# Side-chain requirements of a minibinder against a Rhodopirellula immunity protein

A helical tyrosine, offering both an aromatic face and a hydrogen-bonding hydroxyl, marked the binding site on the target, the Immunity protein 30 domain-containing protein of Rhodopirellula baltica. All structures and binding effects described here were computed, and only experiments could confirm them.

Target sequence: MTFVDEARMIDSVADFSDRLNGLDPDDDAFVLHVDDLVEQTSPATLEIAYSAIFRFFEAHPENDCGMPGTLIYMMEDYYPNYIDDLLDSIGRTPSANTVLMVNRILNSDVDSDLRRRLIQCLRDASMNSSGSPLVKEEARRYLERHT

Starting minibinder, 94 residues: VTKERRYMVRDLLVNAAEIDLLDDLDLDALAAGGPRALSQAQRRINDAYRSRGEPSSTSTSPPGSGERRDEELDPEIRARVDALEEELLARLAA

Predicted starting complex, target first:
Amino acid sequence: MTFVDEARMIDSVADFSDRLNGLDPDDDAFVLHVDDLVEQTSPATLEIAYSAIFRFFEAHPENDCGMPGTLIYMMEDYYPNYIDDLLDSIGRTPSANTVLMVNRILNSDVDSDLRRRLIQCLRDASMNSSGSPLVKEEARRYLERHT
Amino acid sequence: VTKERRYMVRDLLVNAAEIDLLDDLDLDALAAGGPRALSQAQRRINDAYRSRGEPSSTSTSPPGSGERRDEELDPEIRARVDALEEELLARLAA
Repeated sequence: MTFVDEARMIDSVADFSDRLNGLDPDDDAFVLHVDDLVEQTSPATLEIAYSAIFRFFEAHPENDCGMPGTLIYMMEDYYPNYIDDLLDSIGRTPSANTVLMVNRILNSDVDSDLRRRLIQCLRDASMNSSGSPLVKEEARRYLERHT
Repeated sequence: VTKERRYMVRDLLVNAAEIDLLDDLDLDALAAGGPRALSQAQRRINDAYRSRGEPSSTSTSPPGSGERRDEELDPEIRARVDALEEELLARLAA
């Protein structure tokens, strides 16, 4: 297939999610493939793709995807729009990427209500008995930094 | 140079400066390797934070928040970060 993809950007979350889930986060070229995917996706689609990205992080809880990497930076450029989806994701399945994102928000100037929610998220993640040991330790270190 | 790549460059330099590893960054390798090299360098910096048991981890924040924590850096170190950022971004754009 020889289509020029620039005229036909990805414009649905389902197509974005299918492409993302087809990538291997252990691939040395993963960062390059994610860059291509984001460049091929319409900004309007990216603005509403947060849950698809968080489901991807949940499926790969120990993979850093660039740390932060393009997926995180793209969502963070729309701060604070992704925060409710982020907190829902950590509640389901803590991951290295999502606890990092909580730490990055806590590094900014946050109101007291949001700060309490984020601290509680890190505390819960650090104590999650079914969580990855790597992710629990990262959550504990971030929690210690901010308390 | 994409905005995400600009964010990666700034965060890498700020994080490296915070734990005194700016001199360990190979600017030529970063310029040649692009986002892959930037990401690998950031992983090494994050590993250094972890292995040193530093009370502060990476201090950078969401770019969309408008917050820049690099104002806490020593002014001389911050000036060096700014100069390296300008140089690296120019080379990545070439």

In the starting model, binder helix 1 lay against this tyrosine, target Tyr73. Binder helix 3 reached the target loops around Asp28 and Asp64, and a long binder loop ran past target Arg145, Asn107 and Arg104. Each step altered the parent sequence, meaning the best design up to that point.

## Step 1

Swapping Tyr7 to Asp, Asp11 to Pro and Thr58 to Ile gave a predicted loss. Binder Tyr7 had engaged target Tyr73 and Asp77, while binder Asp11 had hydrogen-bonded to that tyrosine and formed a salt bridge with target Arg104. Neither replacement held a contact, and proline probably disturbed the helix. Ile58 settled against target Met67, Pro68 and Leu100 in a shifted pose.

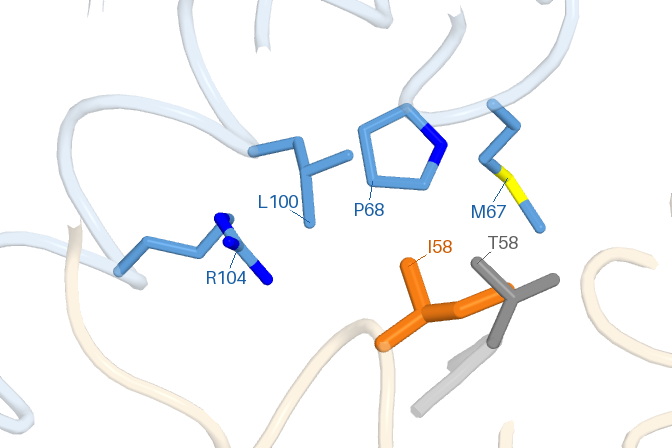
Thr58 to Ile near target Met67, Pro68 and Leu100, with the old binder laid onto the new pose (old side chain gray, new orange, target residues blue). Here and below, any dashes link polar atoms that lie close in one sampled model; the text follows the consensus of the predictions, so the two can differ.

## Step 2

The combination of Ile19 to Pro, Ser61 to Pro and Glu72 to Ala was predicted to bind worse. Pro61 preserved the serine's backbone hydrogen bond to target Arg104 and its packing against target Asn107 and Ser108. The other positions lay outside the interface, so the contacts did not explain the loss, although a proline within helix 1 may have strained the fold.

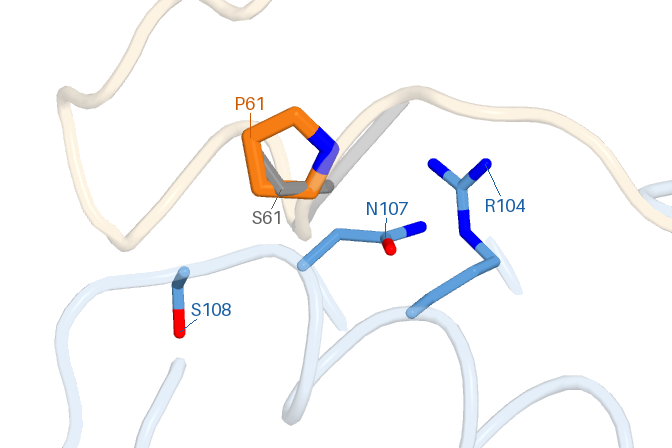
Ser61 to Pro beside target Arg104, Asn107 and Ser108.

## Step 3

Ser56 to Pro, Ser61 to Pro and Gly64 to Lys together produced a predicted gain. Previously unengaged, position 56 now rested against target Met67 and hydrogen-bonded through its backbone to target Tyr142, while position 61 kept its contacts. Lys64 exchanged the glycine's backbone bond to target Glu76 for a salt bridge with neighbouring Asp77. A stiffer loop and a complementary charge could both have helped. All three swaps entered the parent sequence.

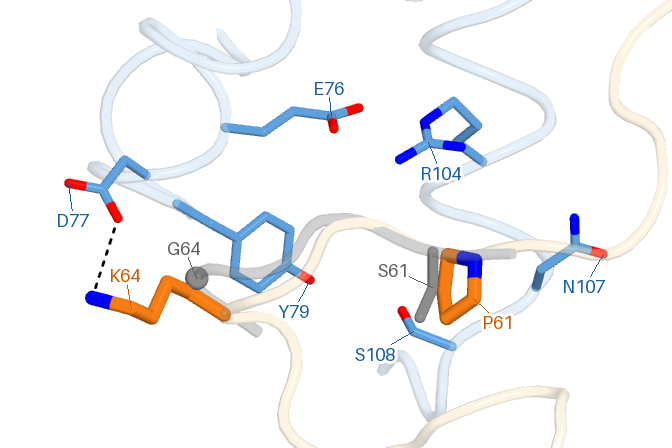
Ser61 to Pro and Gly64 to Lys, with target Glu76, Asp77, Arg104 and Asn107.

## Step 4

Changing Arg36 to Asn, Glu54 to Pro and Ser59 to Arg led to a large predicted loss. Binder Arg36 had hydrogen-bonded to the backbone of target Asp28, whereas the other two residues only grazed the target. The variant could not be placed reliably, leaving the cause uncertain; an arginine close to target Arg145 may have been repelled.

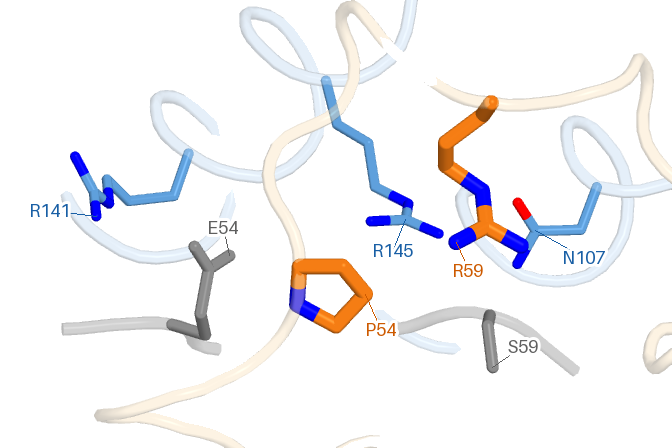
Ser59 to Arg and Glu54 to Pro, laid onto the earlier pose near target Asn107, Arg141 and Arg145.

## Step 5

Gln42 to Glu, Arg43 to Gln and Glu54 to Ser were predicted to destabilize the complex greatly. Binder Arg43's salt bridge to target Asp64 disappeared, and Ser54 found no steady partner. The binder moved, bringing positions 42 and 43 against target Tyr73 and pairing Glu42 with target Arg104. These contacts apparently did not repay the packing lost elsewhere on target Val31, Leu32 and Tyr73.

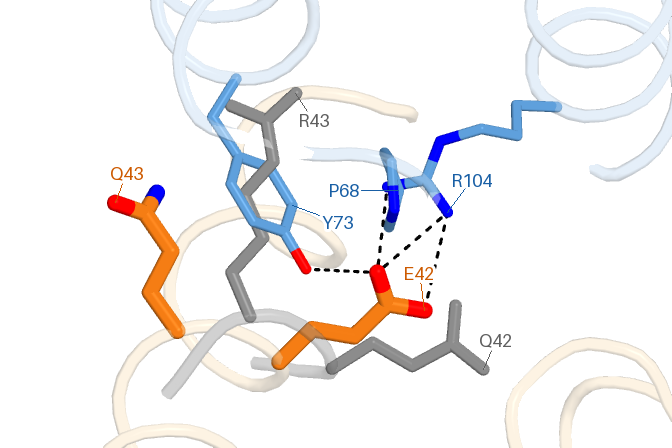
Gln42 to Glu and Arg43 to Gln near target Tyr73 and Arg104, with the old binder laid onto the new pose.

## Step 6

With Met8 to Arg, Arg36 to Asn and Ser59 to Ala, the design was predicted to bind far worse. No dependable pose emerged. Binder Met8 had lain against target Tyr73, where a charge may have been poorly accommodated. Asn36 was shared with step 4, which made it suspect, but it was never tested alone.

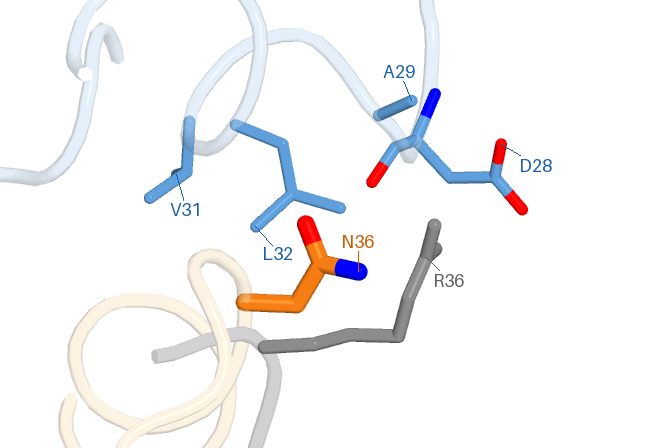
Arg36 to Asn, laid onto the earlier pose near target Asp28, Ala29, Val31 and Leu32.

## Step 7

The swaps Glu4 to Gly, Asp11 to Ala and Lys64 to Arg brought a large predicted loss. The shortened helix residues only brushed target Tyr73, and the salt bridge to target Arg104 was gone. Arg64 hydrogen-bonded to the backbone of target Asp77 instead of pairing with its charge, and binder Tyr7 lost its hydrogen bond to the same aspartate. Helix 1 had probably surrendered much of its grip.

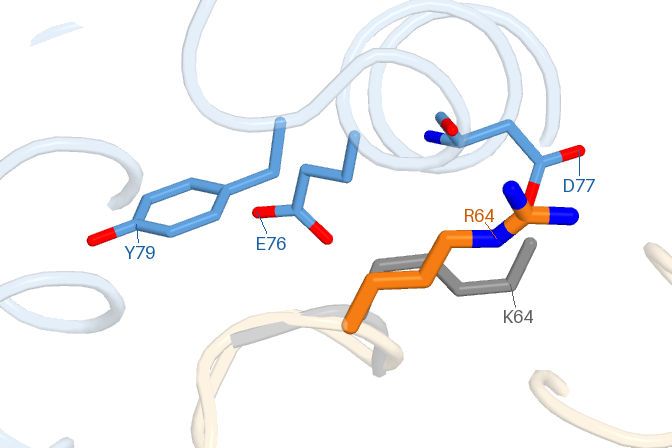
Lys64 to Arg beside target Glu76, Asp77 and Tyr79.

## Step 8

Pairing Asn46 to Tyr with Ser59 to Arg was predicted to destabilize the complex severely. Tyr46 leaned on target Met67 but forfeited the asparagine's hydrogen bond to its backbone. Arg59 scarcely reached target Asn107, and adjacent binder Thr58 lost backbone bonds to target Asn103 and Arg145. Either bulky replacement could have displaced the loop.

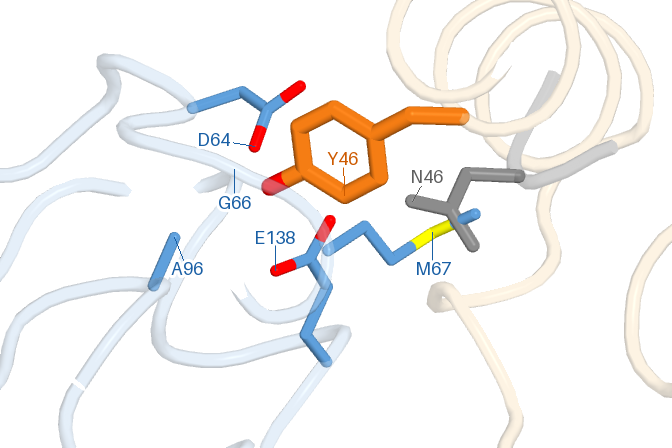
Asn46 to Tyr among target Asp64, Gly66 and Met67.

## Step 9

Tyr7 to Val and Asp11 to Leu yielded a design predicted to bind much worse. Val7 no longer reached target Tyr73 or Asp77. Leu11 still touched the target tyrosine but could neither hydrogen-bond to it nor pair with target Arg104. As the pose changed, binder Lys3 and Arg5 lost their salt bridges to target Asp77 and Asp35, respectively. Hydrophobic contact alone seemed insufficient here.

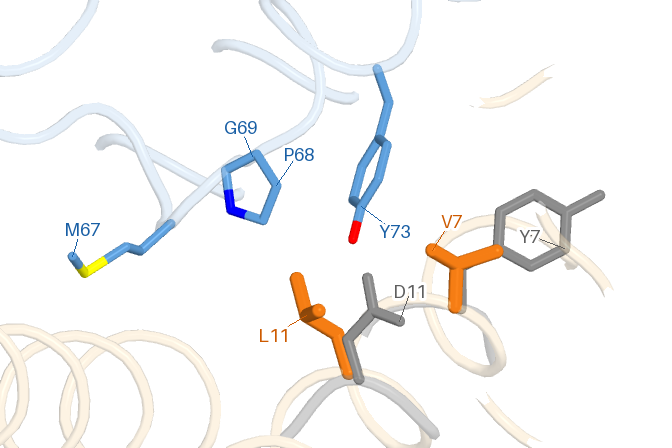
Asp11 to Leu and Tyr7 to Val near target Pro68 and Tyr73, with the old binder laid onto the new pose.

## Step 10

For Arg50 to Glu and Pro62 to Gln, the predicted loss was large. The charge reversal turned a salt bridge with target Glu138 into a likely repulsion. Binder Pro62 had nestled among target Glu76, Tyr79, Arg104 and Ile105, whereas the flexible, polar glutamine made only glancing contact. The binder shifted, and its Pro55 came away from target Glu138 and Arg141.

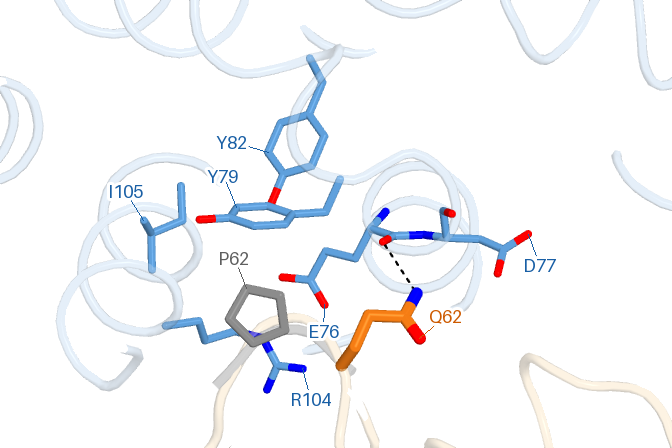
Pro62 to Gln with target Glu76, Tyr79, Arg104 and Ile105.

## Step 11

Asp11 to Trp, Pro55 to Tyr and Arg69 to Lys were predicted to destabilize the complex strongly. In an altered pose, Trp11 lay against target Pro68, without the aspartate's links to target Tyr73 and Arg104. Binder Pro55 had fitted against target Glu138, Arg141 and Tyr142, but its replacement retained only the arginine, suggesting that the larger ring fitted poorly. Position 69 had little contact to lose.

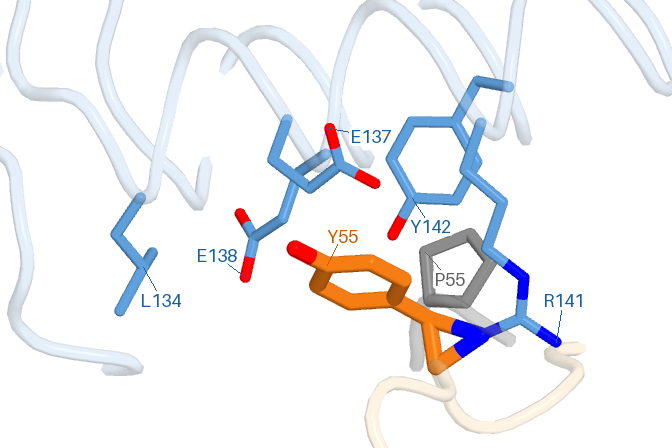
Pro55 to Tyr beside target Glu138, Arg141 and Tyr142.

## Step 12

Glu18 to Ser, Arg36 to Lys and Gln42 to Asn left predicted binding essentially unchanged, and the parent sequence was retained. Asn42 gained hydrogen bonds to the backbone of target Gly66 and Met67, while Lys36 lacked the arginine's bond to target Asp28. Ser18 gave up only a marginal contact with target Arg145. These effects may have cancelled, or each may have been small.

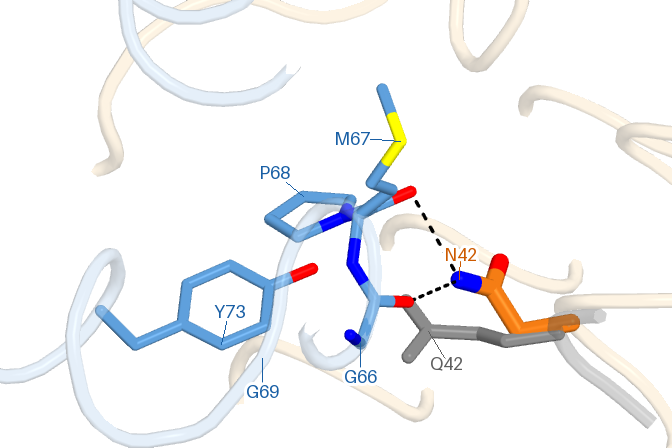
Gln42 to Asn near target Gly66, Met67 and Pro68.

## Step 13

A variant carrying Thr58 to Glu, Lys64 to Asn and Ser65 to Thr was predicted to bind far worse. Glu58 kept backbone bonds to target Asn103 and Asn107 but left target Arg145, placing its charge against nonpolar target Met67 and Leu100, probably at a cost. Asn64 replaced the salt bridge to target Asp77 with a bond to its backbone. Position 65 remained against target Tyr79.

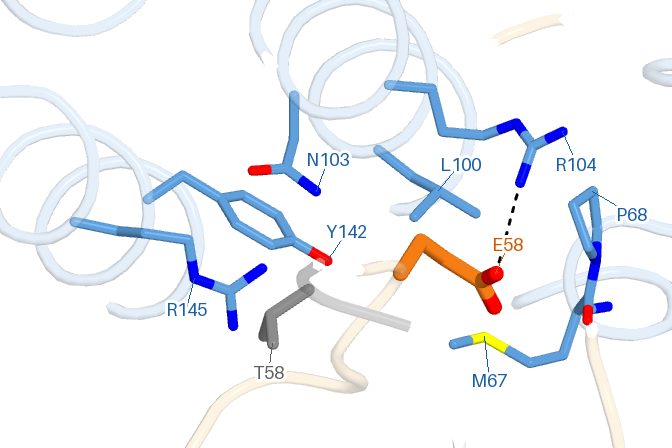
Thr58 to Glu among target Met67, Leu100, Asn103 and Arg145.

## Step 14

Lys3 to Arg, Ser59 to Ala and Pro61 to Tyr resulted in a predicted loss. Arg3 conserved the salt bridge to target Asp77, and Ala59 gained packing against target Leu100. Tyr61 held the backbone bond to target Arg104 but no longer rested on target Asn107 and Ser108. Binder Thr58 also lost its bond to target Asn103, consistent with a less well seated loop.

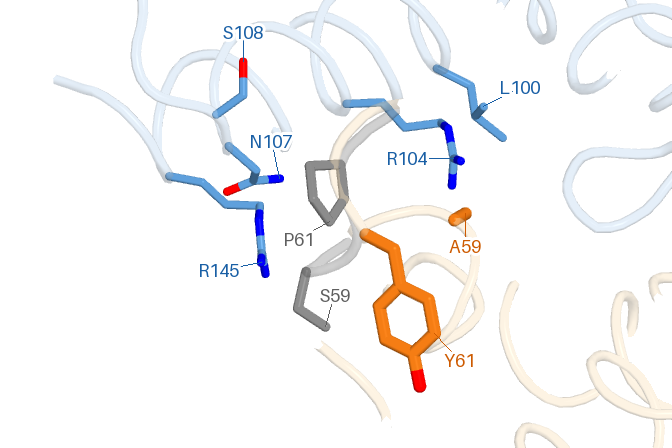
Pro61 to Tyr and Ser59 to Ala with target Leu100, Arg104, Asn107 and Ser108.

## Step 15

Combining Ser39 to Met with Arg50 to Asn was predicted to destabilize the complex. Met39 extended the serine's packing from target Val31 to Gly66. Asn50 reached target Arg141 and Arg145 but lacked the salt bridge to target Glu138. As in step 10, binder Gly53 and Pro55 lost contacts, suggesting that Arg50 had helped position the start of the loop.

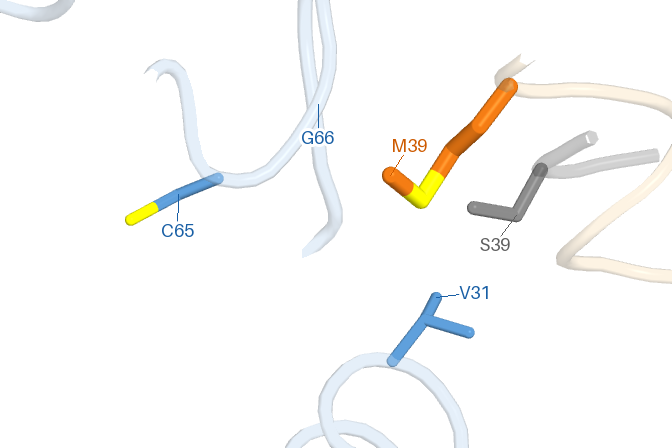
Ser39 to Met near target Val31, Cys65 and Gly66.

## Step 16

Asp11 to Glu and Glu18 to Ala gave a large predicted loss. Glu11 maintained the salt bridge to target Arg104 but moved from target Tyr73 to Pro68, abandoning the hydrogen bond to the tyrosine. Because binder Glu18 had hardly contacted the target, the extra methylene at position 11 was the likelier cause. Length appeared to matter there as well as charge.

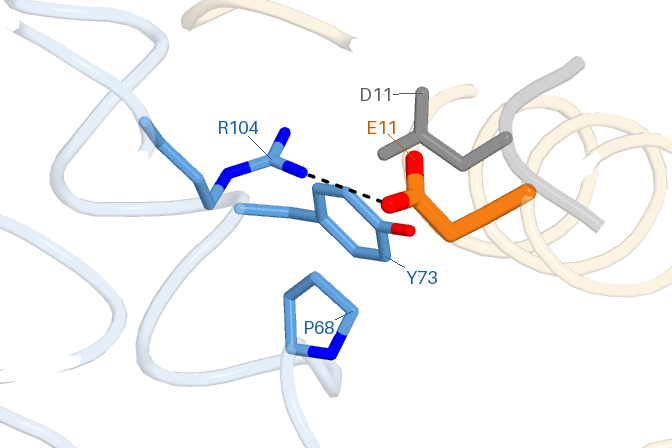
Asp11 to Glu with target Pro68, Tyr73 and Arg104.

## Step 17

After the swaps Tyr7 to Arg and Thr58 to Tyr, the design was predicted to bind worse. Arg7 formed salt bridges with target Glu76 and Asp77 but also approached positively charged target Arg104. Tyr58 covered target Met67, Pro68 and Leu100 while losing the threonine's backbone bonds to target Asn103, Asn107 and Arg145. As with isoleucine and glutamate, reaching this nonpolar patch may have pulled the loop out of place.

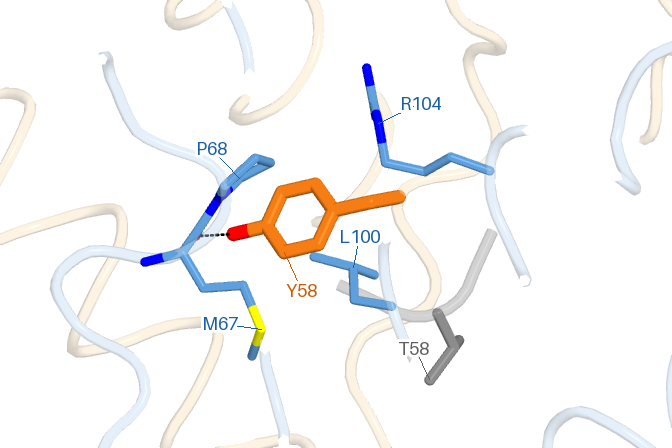
Thr58 to Tyr near target Met67, Pro68 and Leu100, with the old binder laid onto the new pose.

## Step 18

Ser57 to Gly and Ser65 to Ala were predicted to stabilize the complex, and both were kept. Binder Ser57 had made only faint contacts, whereas Gly57 formed a backbone hydrogen bond to target Asn103, and binder Ser59 gained one to target Asn107. Glycine's conformational freedom may have let the loop lie closer. Ala65 stayed against target Tyr79, and its own contribution was not separated.

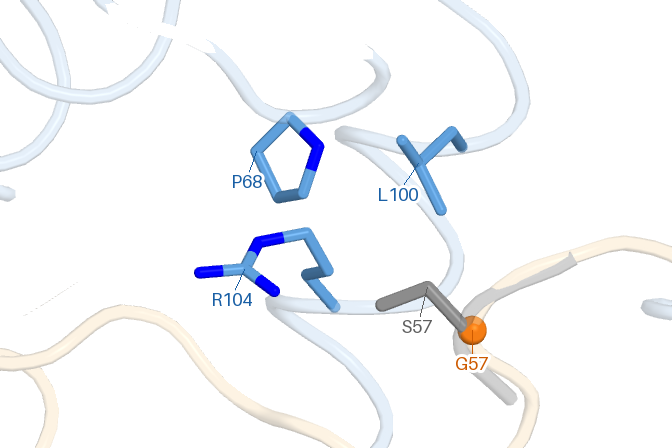
Ser57 to Gly near target Pro68, Leu100 and Arg104.

## The resulting design and the target's preferences

The best design came from step 18 and was predicted to bind far better than the start. It carried Ser56 to Pro, Ser57 to Gly, Ser61 to Pro, Gly64 to Lys and Ser65 to Ala.

Final sequence: VTKERRYMVRDLLVNAAEIDLLDDLDLDALAAGGPRALSQAQRRINDAYRSRGEPPGTSTPPPKAGERRDEELDPEIRARVDALEEELLARLAA

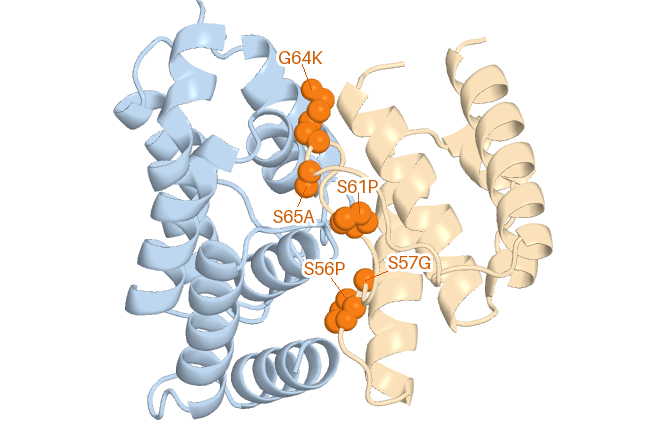
The final complex, with the target pale blue, the binder pale orange and side chains that differ from the start as orange spheres.

Since swaps were always grouped, the preferences at individual positions remained inferences. On binder helix 1, the predictions favored surrounding target Tyr73 with Glu4, Tyr7, Met8 and especially Asp11, whose short acidic side chain linked that tyrosine to target Arg104. They also favored basic residues opposite target carboxylates, with binder Lys3 and Lys64 facing Asp77 and binder Arg50 facing Glu138. On helix 3, the hydrogen-bond donors Arg43 and Asn46 suited the target loop around Asp64.

In the binder loop, the predictions favored prolines at 55, 56, 61 and 62 for compact packing, and small residues from 57 to 60 whose backbone could bond to target Asn103 and Asn107. They argued against replacing Asp11, removing the charge at 50 or 64, putting proline into helix 1, or introducing bulky loop side chains at the expense of close packing and backbone hydrogen bonds.